# Tuning a nanobody against a MarR-family regulator

The target is a MarR-family DNA-binding transcriptional regulator from Betaproteobacteria, possibly just one domain of it.

Target sequence: MNFLPTLKNLVLTYQSFEQYSAPHIKSMGLTMTQFDVIATLGNQPPMTCKDLGDKTLVTKGTLTGVLERLHDKGIIHRSVNQADARSQMIGLTKKGQQLFEKVFPEHLQHLEKAFGQLSKQDLNELTNALQKLRAVFINQ

Starting nanobody: QVQLQESGGGLVQAGGSLRLSCAVSGISVSSYFMYWYRQAPGKQRELVAIITNLGNTNYADSAKGRFTISRDNTKNTVYLQMDNLKPEDTAVYYCNAVRGYDSYWGQGTQVTVSS

In silico complex, binder last:
Amino acid sequence: MNFLPTLKNLVLTYQSFEQYSAPHIKSMGLTMTQFDVIATLGNQPPMTCKDLGDKTLVTKGTLTGVLERLHDKGIIHRSVNQADARSQMIGLTKKGQQLFEKVFPEHLQHLEKAFGQLSKQDLNELTNALQKLRAVFINQ
Amino acid sequence: QVQLQESGGGLVQAGGSLRLSCAVSGISVSSYFMYWYRQAPGKQRELVAIITNLGNTNYADSAKGRFTISRDNTKNTVYLQMDNLKPEDTAVYYCNAVRGYDSYWGQGTQVTVSS
Repeated sequence: MNFLPTLKNLVLTYQSFEQYSAPHIKSMGLTMTQFDVIATLGNQPPMTCKDLGDKTLVTKGTLTGVLERLHDKGIIHRSVNQADARSQMIGLTKKGQQLFEKVFPEHLQHLEKAFGQLSKQDLNELTNALQKLRAVFINQ
Repeated sequence: QVQLQESGGGLVQAGGSLRLSCAVSGISVSSYFMYWYRQAPGKQRELVAIITNLGNTNYADSAKGRFTISRDNTKNTVYLQMDNLKPEDTAVYYCNAVRGYDSYWGQGTQVTVSS
């Protein structure tokens, strides 16, 4: 089973990334899930809950609770979907956009301290390898 | 196709000024957070300045009071005005556009500050 080292390192790499990223996000007053939703909505027109769920990287299957809490904080708004009244459009409020403009660049700078230790060539090779690996699972 | 092209670098004496430009095609600078980064030989790439799509700006401590980031949406161009330049400002300067997981870089422009 020559793939076991690849699987182990995939899991360990994500765990190390999460351990590096999550404390910084929490220091800015957000959960990982809240940050993921805010970052996904940032600089984009309102979208359906389904589209948001497809675009978020961390948040799966629990958007309703996260969205309710963000709505209660005045960070997101809901509006009628003109094309389908059974669904809602979700976007950032002015307050939400201001929060996004503060926290997103700060978190990217935090990530740069780690990723910046890798060369451009290193990052290109990793990206290509990860895309190749991901493609094996998409075709199922 | 997205392209970012920096210009305006060169050799300047300490205390002098330069204005860098980043001409952008394929995306609208008003829809992206626009960054200036720099990298000196043997050092990590470091942030210099940010302009958000709302026009809010932020600067690294080394740039505050000396550098000004600005944007012209009609020319789809971002600028870095660099005043009171010091030898430690010598680096390749890069323009970067970020939205979500989309990130585009220019090729960079060399700035050299002589003492």

The site was mostly helical, running from target Gln97 to Leu123, with loop residues such as Asn43 and Leu57 also taking part. Numbering is sequential along each chain and follows no antibody scheme. All structures here were modelled, and every statement about binding is a prediction drawn from them, not a measurement.

Each variant was built on, and compared with, the best design so far, called the baseline.

## T52H

Thr52, in the nanobody's CDR2, lay against target Glu101 and hydrogen-bonded to it. With histidine there, the variant underperformed in silico and was dropped. The model could not place it reliably, so there were no new contacts to interpret. An imidazole ring may simply be too bulky for a spot that suited threonine.

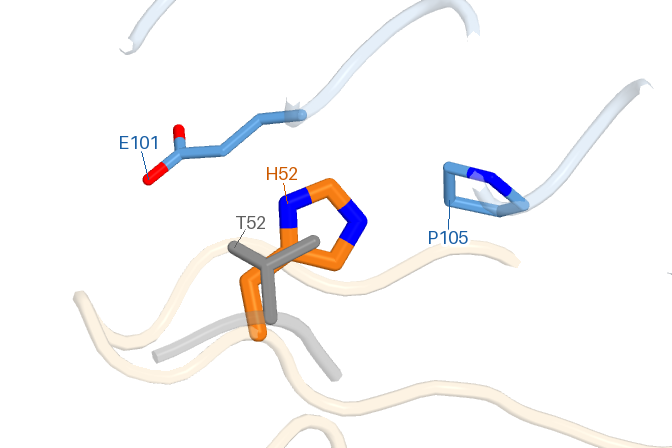
T52H beside target Glu101 and Pro105, with the old side chain in gray, the new one in orange and target residues in blue. Each close-up shows one of several predicted models, with close polar atoms joined by dashes; some don't hold up in repeat predictions, and the text doesn't count them.

## Y35I

In CDR1, Tyr35 only grazed target Pro105 and Leu108. Replacing it with isoleucine sent computed binding sharply up, and this became the baseline.

Ile35 itself just brushed Leu108. The gains appeared in the framework, where nanobody Arg45 now packed on target Gly116 and hydrogen-bonded to the backbones of Phe115 and Gly116. Removing a large, underused ring may have let this face of the nanobody settle closer.

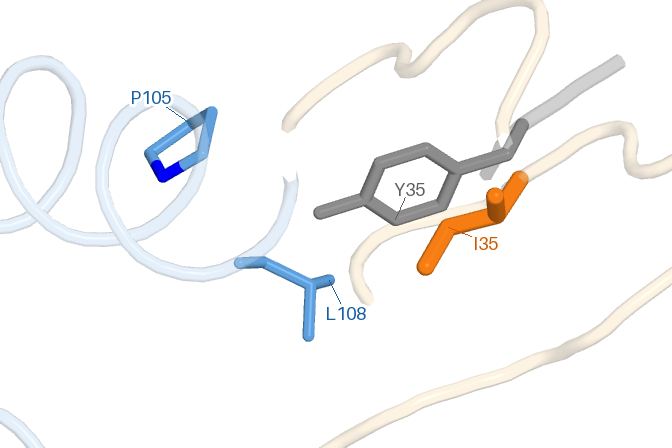
Y35I with target Pro105 and Leu108.

## Y32F and L54V

Tyr32 in CDR1 had marginal contact with target Asn43, while Leu54 in CDR2 packed on target Glu101 and bonded to it through its backbone. The double substitution was predicted to bind more weakly and was set aside.

Phe32 remained peripheral, and Val54 kept the packing but lost the hydrogen bond. Nanobody Arg45 also lost its bonds to target Phe115 and Leu118, and nanobody Leu47 left target Leu108. Valine's branching near the backbone could have disturbed CDR2, though neither substitution was tested alone.

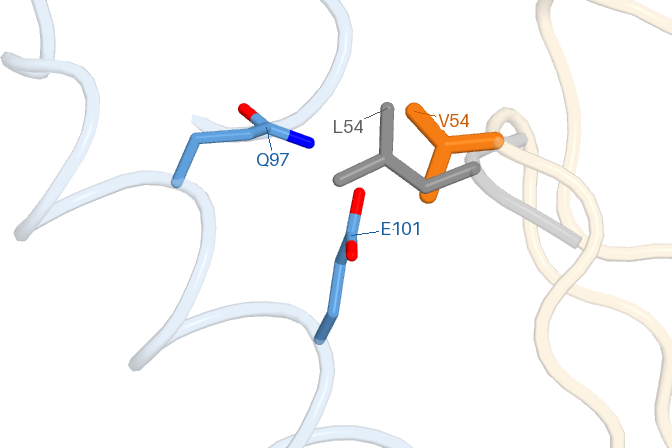
L54V with target Gln97 and Glu101.

## N53V and Y101F

Asn53 in CDR2 packed on target Asn43 and hydrogen-bonded to both Asn43 and Gln97. Tyr101 in CDR3 rested on target Leu57 and bonded to Asp36. The calculation favored the variant, so both substitutions were carried forward.

Val53 still packed on Asn43 and now made a backbone hydrogen bond to target Glu101, while neighboring Leu54 picked up target Gln97. Nanobody Phe101 stayed on Leu57. The lost side-chain bonds were apparently dispensable, perhaps because polar groups at a surface can bond to water about as well as to a partner.

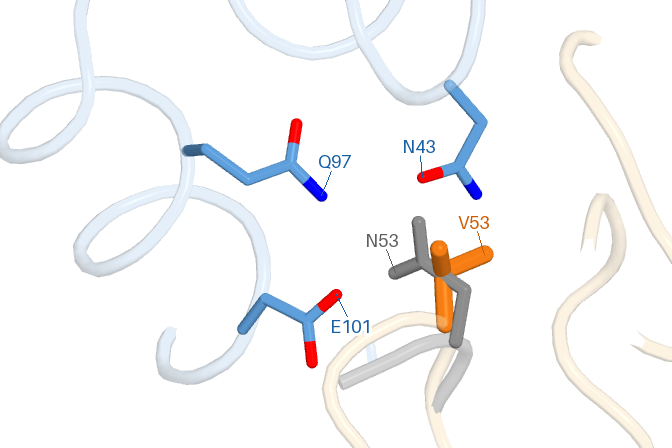
N53V with target Asn43, Gln97 and Glu101.

## V53A and G100L

Val53 supplied those contacts with target Asn43 and Glu101, and Gly100 in CDR3 lightly touched target Gln44 and Phe104. Computed binding fell steeply, and the baseline stood.

Ala53 hardly reached either partner. Leu100 packed on target Ala39 and Thr40, and nanobody Phe101 gained target Lys55, but nanobody Phe33 lost Asn43 and Arg45 lost its bonds to Phe115 and Gly116. The new CDR3 contacts may have pulled the nanobody out of position, although this pair could not show which substitution was responsible.

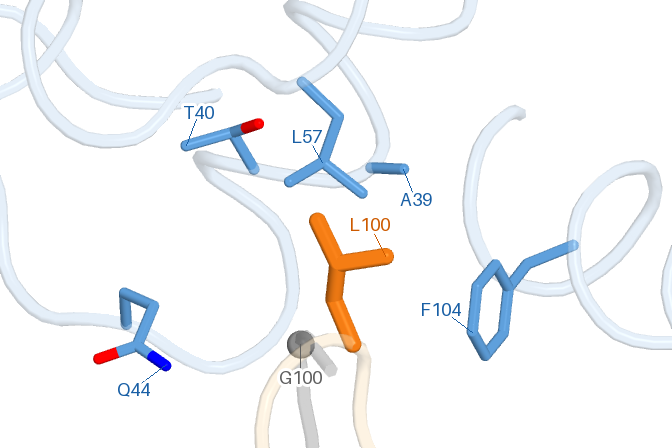
G100L with target Ala39, Thr40, Gln44, Leu57 and Phe104.

## S31N and F101Y

Ser31 in CDR1 skimmed target Asn43, and Phe101 in CDR3 lay on target Leu57. This variant was level with the baseline in silico and was not kept.

Asn31 was just as marginal. The restored Tyr101 bonded to target Asp36 but no longer packed on Leu57, possibly an even trade. That hints that Val53 mattered more than Phe101 in the earlier gain, without isolating it.

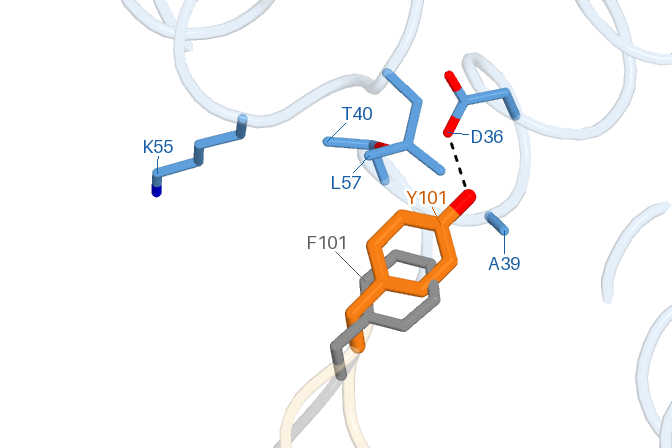
F101Y with target Asp36, Ala39, Thr40, Lys55 and Leu57.

## V53L and N58L

Val53 sat against target Asn43 and bonded to Glu101. Further along CDR2, Asn58 packed on target Pro105 and hydrogen-bonded to Gln109. With leucine at both positions, computed binding was essentially unchanged, and so was the baseline.

Leu53 reproduced valine's contacts. Leu58 gave up the hydrogen bond and packed across Pro105, Glu106 and Gln109, while nanobody Leu47 lost Gln109 and Leu54 lost Gln97. Gains and losses seem to have cancelled.

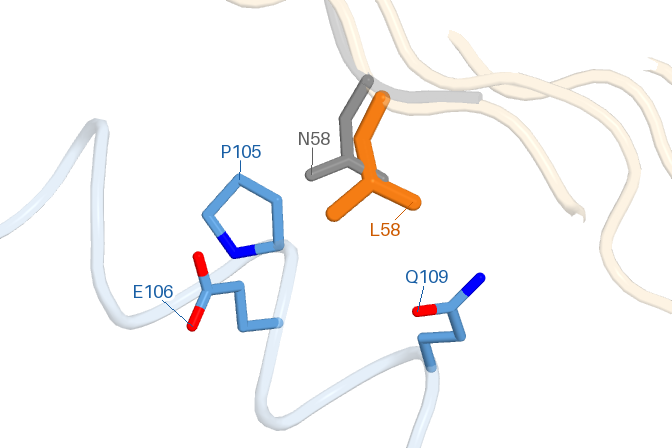
N58L with target Pro105, Glu106 and Gln109.

## V53P

Next, proline alone replaced Val53, with its packing on target Asn43 and backbone bond to Glu101. The calculation disfavored it, and valine stayed.

Pro53 still reached Asn43, but the hydrogen bond vanished, as might be expected of a residue with no backbone NH. Nanobody Phe33 also lost Asn43 and Glu101, and Arg45 lost target Phe115. Position 53 probably contributes through its main chain as well as its side chain.

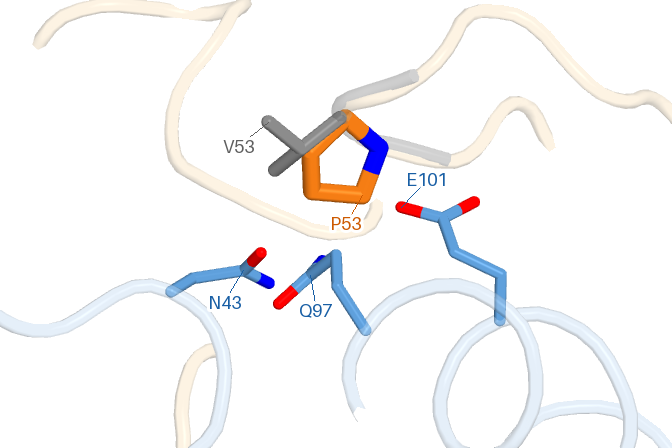
V53P with target Asn43, Gln97 and Glu101.

## T52K

This substitution put a positive charge in place of Thr52, a hydrogen-bond partner of the acidic target Glu101. The variant was predicted to bind much more weakly and was discarded.

Lys52 formed no salt bridge. It bonded to the backbone of Glu101 and packed on Glu101 and Pro105, while nanobody Phe33 lost Asn43 and Arg45 lost its bonds to Phe115 and Gly116. Like histidine, lysine was probably too large, whatever its charge offered.

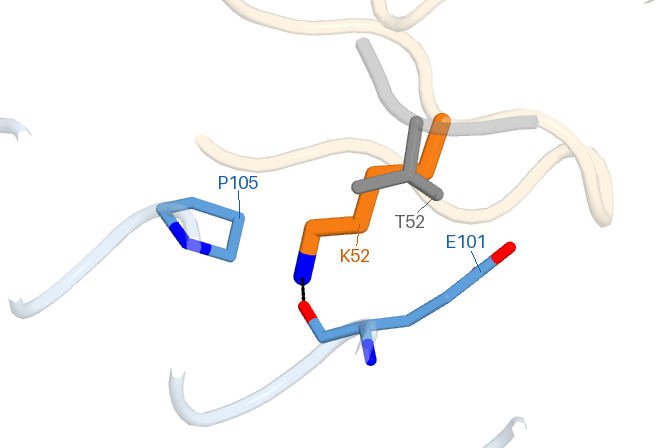
T52K with target Glu101 and Pro105.

## G100L

Nanobody Gly100, in faint contact with target Gln44 and Phe104, was now changed to leucine on its own. It underperformed by a wide margin in silico, so glycine remained.

Leu100 again packed on target Ala39 and Thr40, and nanobody Arg45 lost contacts with Phe115, Gly116 and Leu118. This substitution was therefore enough for a large drop, leaving the effect of V53A unknown. CDR3 may need glycine's small size or flexibility here.

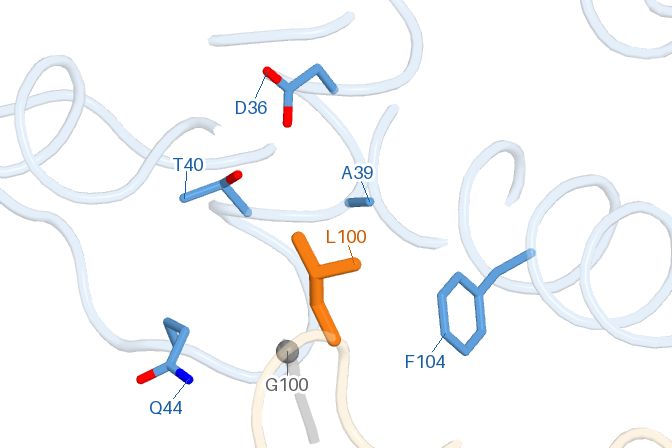
G100L with target Asp36, Ala39, Thr40, Gln44 and Phe104.

## S31G and M34L

Both positions lie in CDR1, where Ser31 grazed target Asn43 and Met34 had no lasting target contact. The pair outperformed the baseline in silico and replaced it.

Gly31 still only grazed Asn43, and Leu34 stayed clear of the target, so the contacts did not explain the gain. Position 34 usually points into a nanobody's core, and either substitution might have helped shape the loop around Phe33.

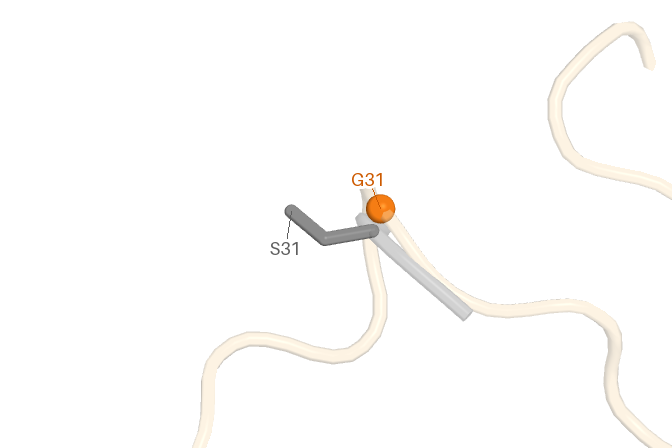
S31G, with no target residue near enough to draw.

## S28D

Ser28 in CDR1 made no persistent contact with the target. Aspartate left computed binding about where it was and was not adopted. Asp28 found no partner either, suggesting that the position was too remote for its charge to matter.

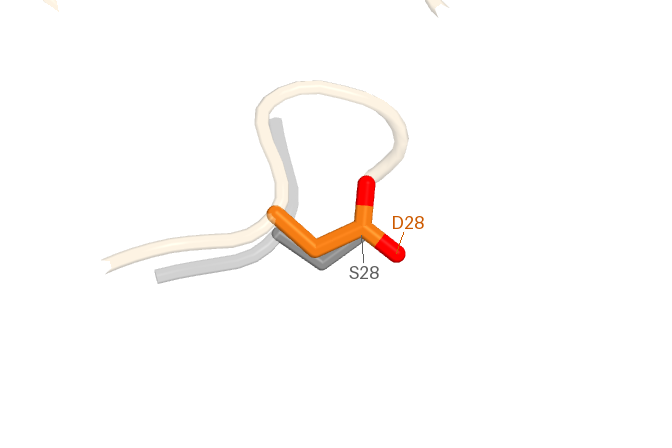
S28D, with no target residue within drawing range.

## T52V

Valine has nearly the shape of Thr52, but carries a methyl in place of the hydroxyl available to target Glu101. The calculation strongly disfavored the swap, and threonine was retained.

Val52 packed on Glu101 without a hydrogen bond, and nanobody Arg45 lost its hold on target Phe115 and Gly116. Since size hardly changed, this was the clearest evidence that the hydroxyl itself mattered.

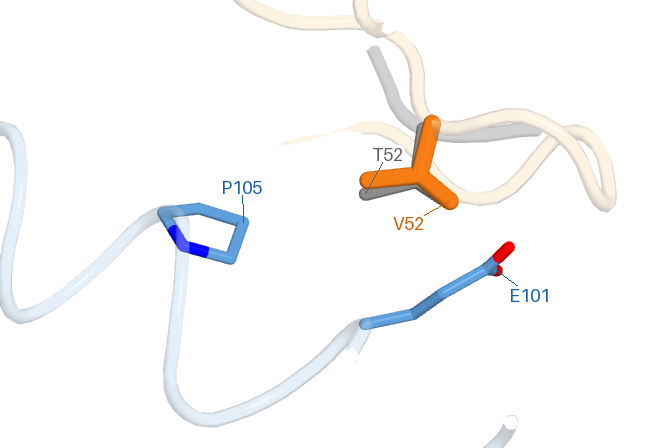
T52V with target Glu101 and Pro105.

## F33Q and Y59T

Phe33 in CDR1 packed across target Phe100, Glu101, Phe104 and Pro105, whereas Tyr59 in CDR2 only brushed target Gln109. Computed binding went down a long way, and neither substitution was kept.

Gln33 touched only the two phenylalanines, and Thr59 remained marginal. A polar amide is a plausible misfit on this largely nonpolar patch, but losing the ring at 59 may also have contributed.

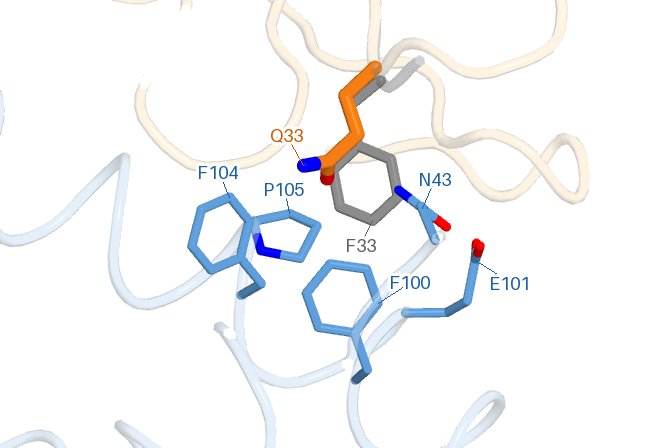
F33Q with target Asn43, Phe100, Glu101, Phe104 and Pro105.

## F33L and Y59F

The same two residues, Phe33 on its four-residue patch and Tyr59 near target Gln109, received nonpolar replacements. The variant was predicted to bind about as tightly as the baseline, which stayed in place.

Phe59 barely met Gln109, and Leu33 packed only on target Phe100 and Phe104, just as glutamine had. Contacts alone thus could not separate the two variants. Nonpolar character at 33, an aromatic ring at 59, or both may have made the difference.

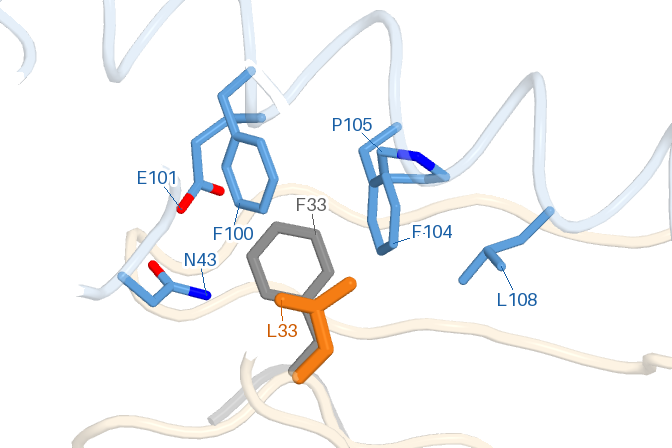
F33L with target Asn43, Phe100, Glu101, Phe104, Pro105 and Leu108.

## The final design

The best design carried S31G, M34L, Y35I, N53V and Y101F. It was predicted to bind far more tightly than the starting nanobody, with a confidently modelled interface.

Final sequence: QVQLQESGGGLVQAGGSLRLSCAVSGISVSGYFLIWYRQAPGKQRELVAIITVLGNTNYADSAKGRFTISRDNTKNTVYLQMDNLKPEDTAVYYCNAVRGFDSYWGQGTQVTVSS

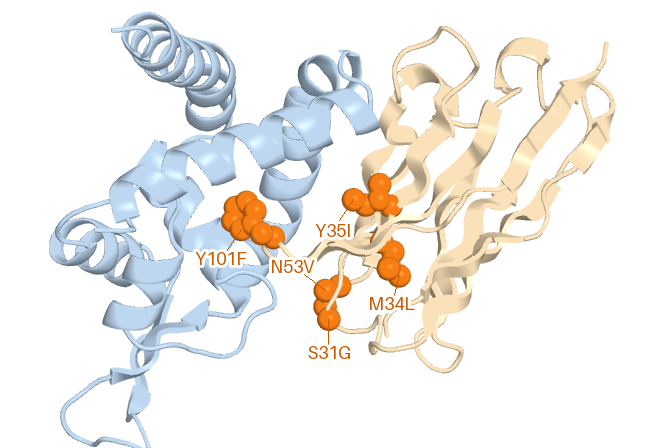
The final complex, with the target in pale blue, the nanobody in pale orange and side chains that differ from the start as orange spheres.

## What this target wants

The predictions favor a binder that surrounds target Glu101 with hydrogen bonds, here from Thr52, Asn56 and the backbones of residues 53 and 54. Position 52 preferred a small side chain with a hydroxyl. Valine suited position 53, packing on target Asn43, and leucine also seemed acceptable.

They also favor nonpolar cover for target Phe100 and Phe104, from phenylalanine or perhaps leucine at nanobody position 33, with isoleucine rather than tyrosine at 35. In CDR3, glycine was preferred at 100, and either phenylalanine or tyrosine appeared workable at 101.

The framework carried the other end of the modelled interface. Nanobody Leu47 packed on target Leu108, Gln109 and Glu112, while Arg45 formed a salt bridge with Glu112 and bonded to the backbones of Phe115, Gly116 and Leu118. Arg45 was never substituted, but it lost contacts in most disfavored variants.

The calculations argue against bulk or a missing hydroxyl at 52, proline at 53, leucine at 100 and, less certainly, a polar residue at 33. New local contacts were not favored when they came at the cost of the framework's grip.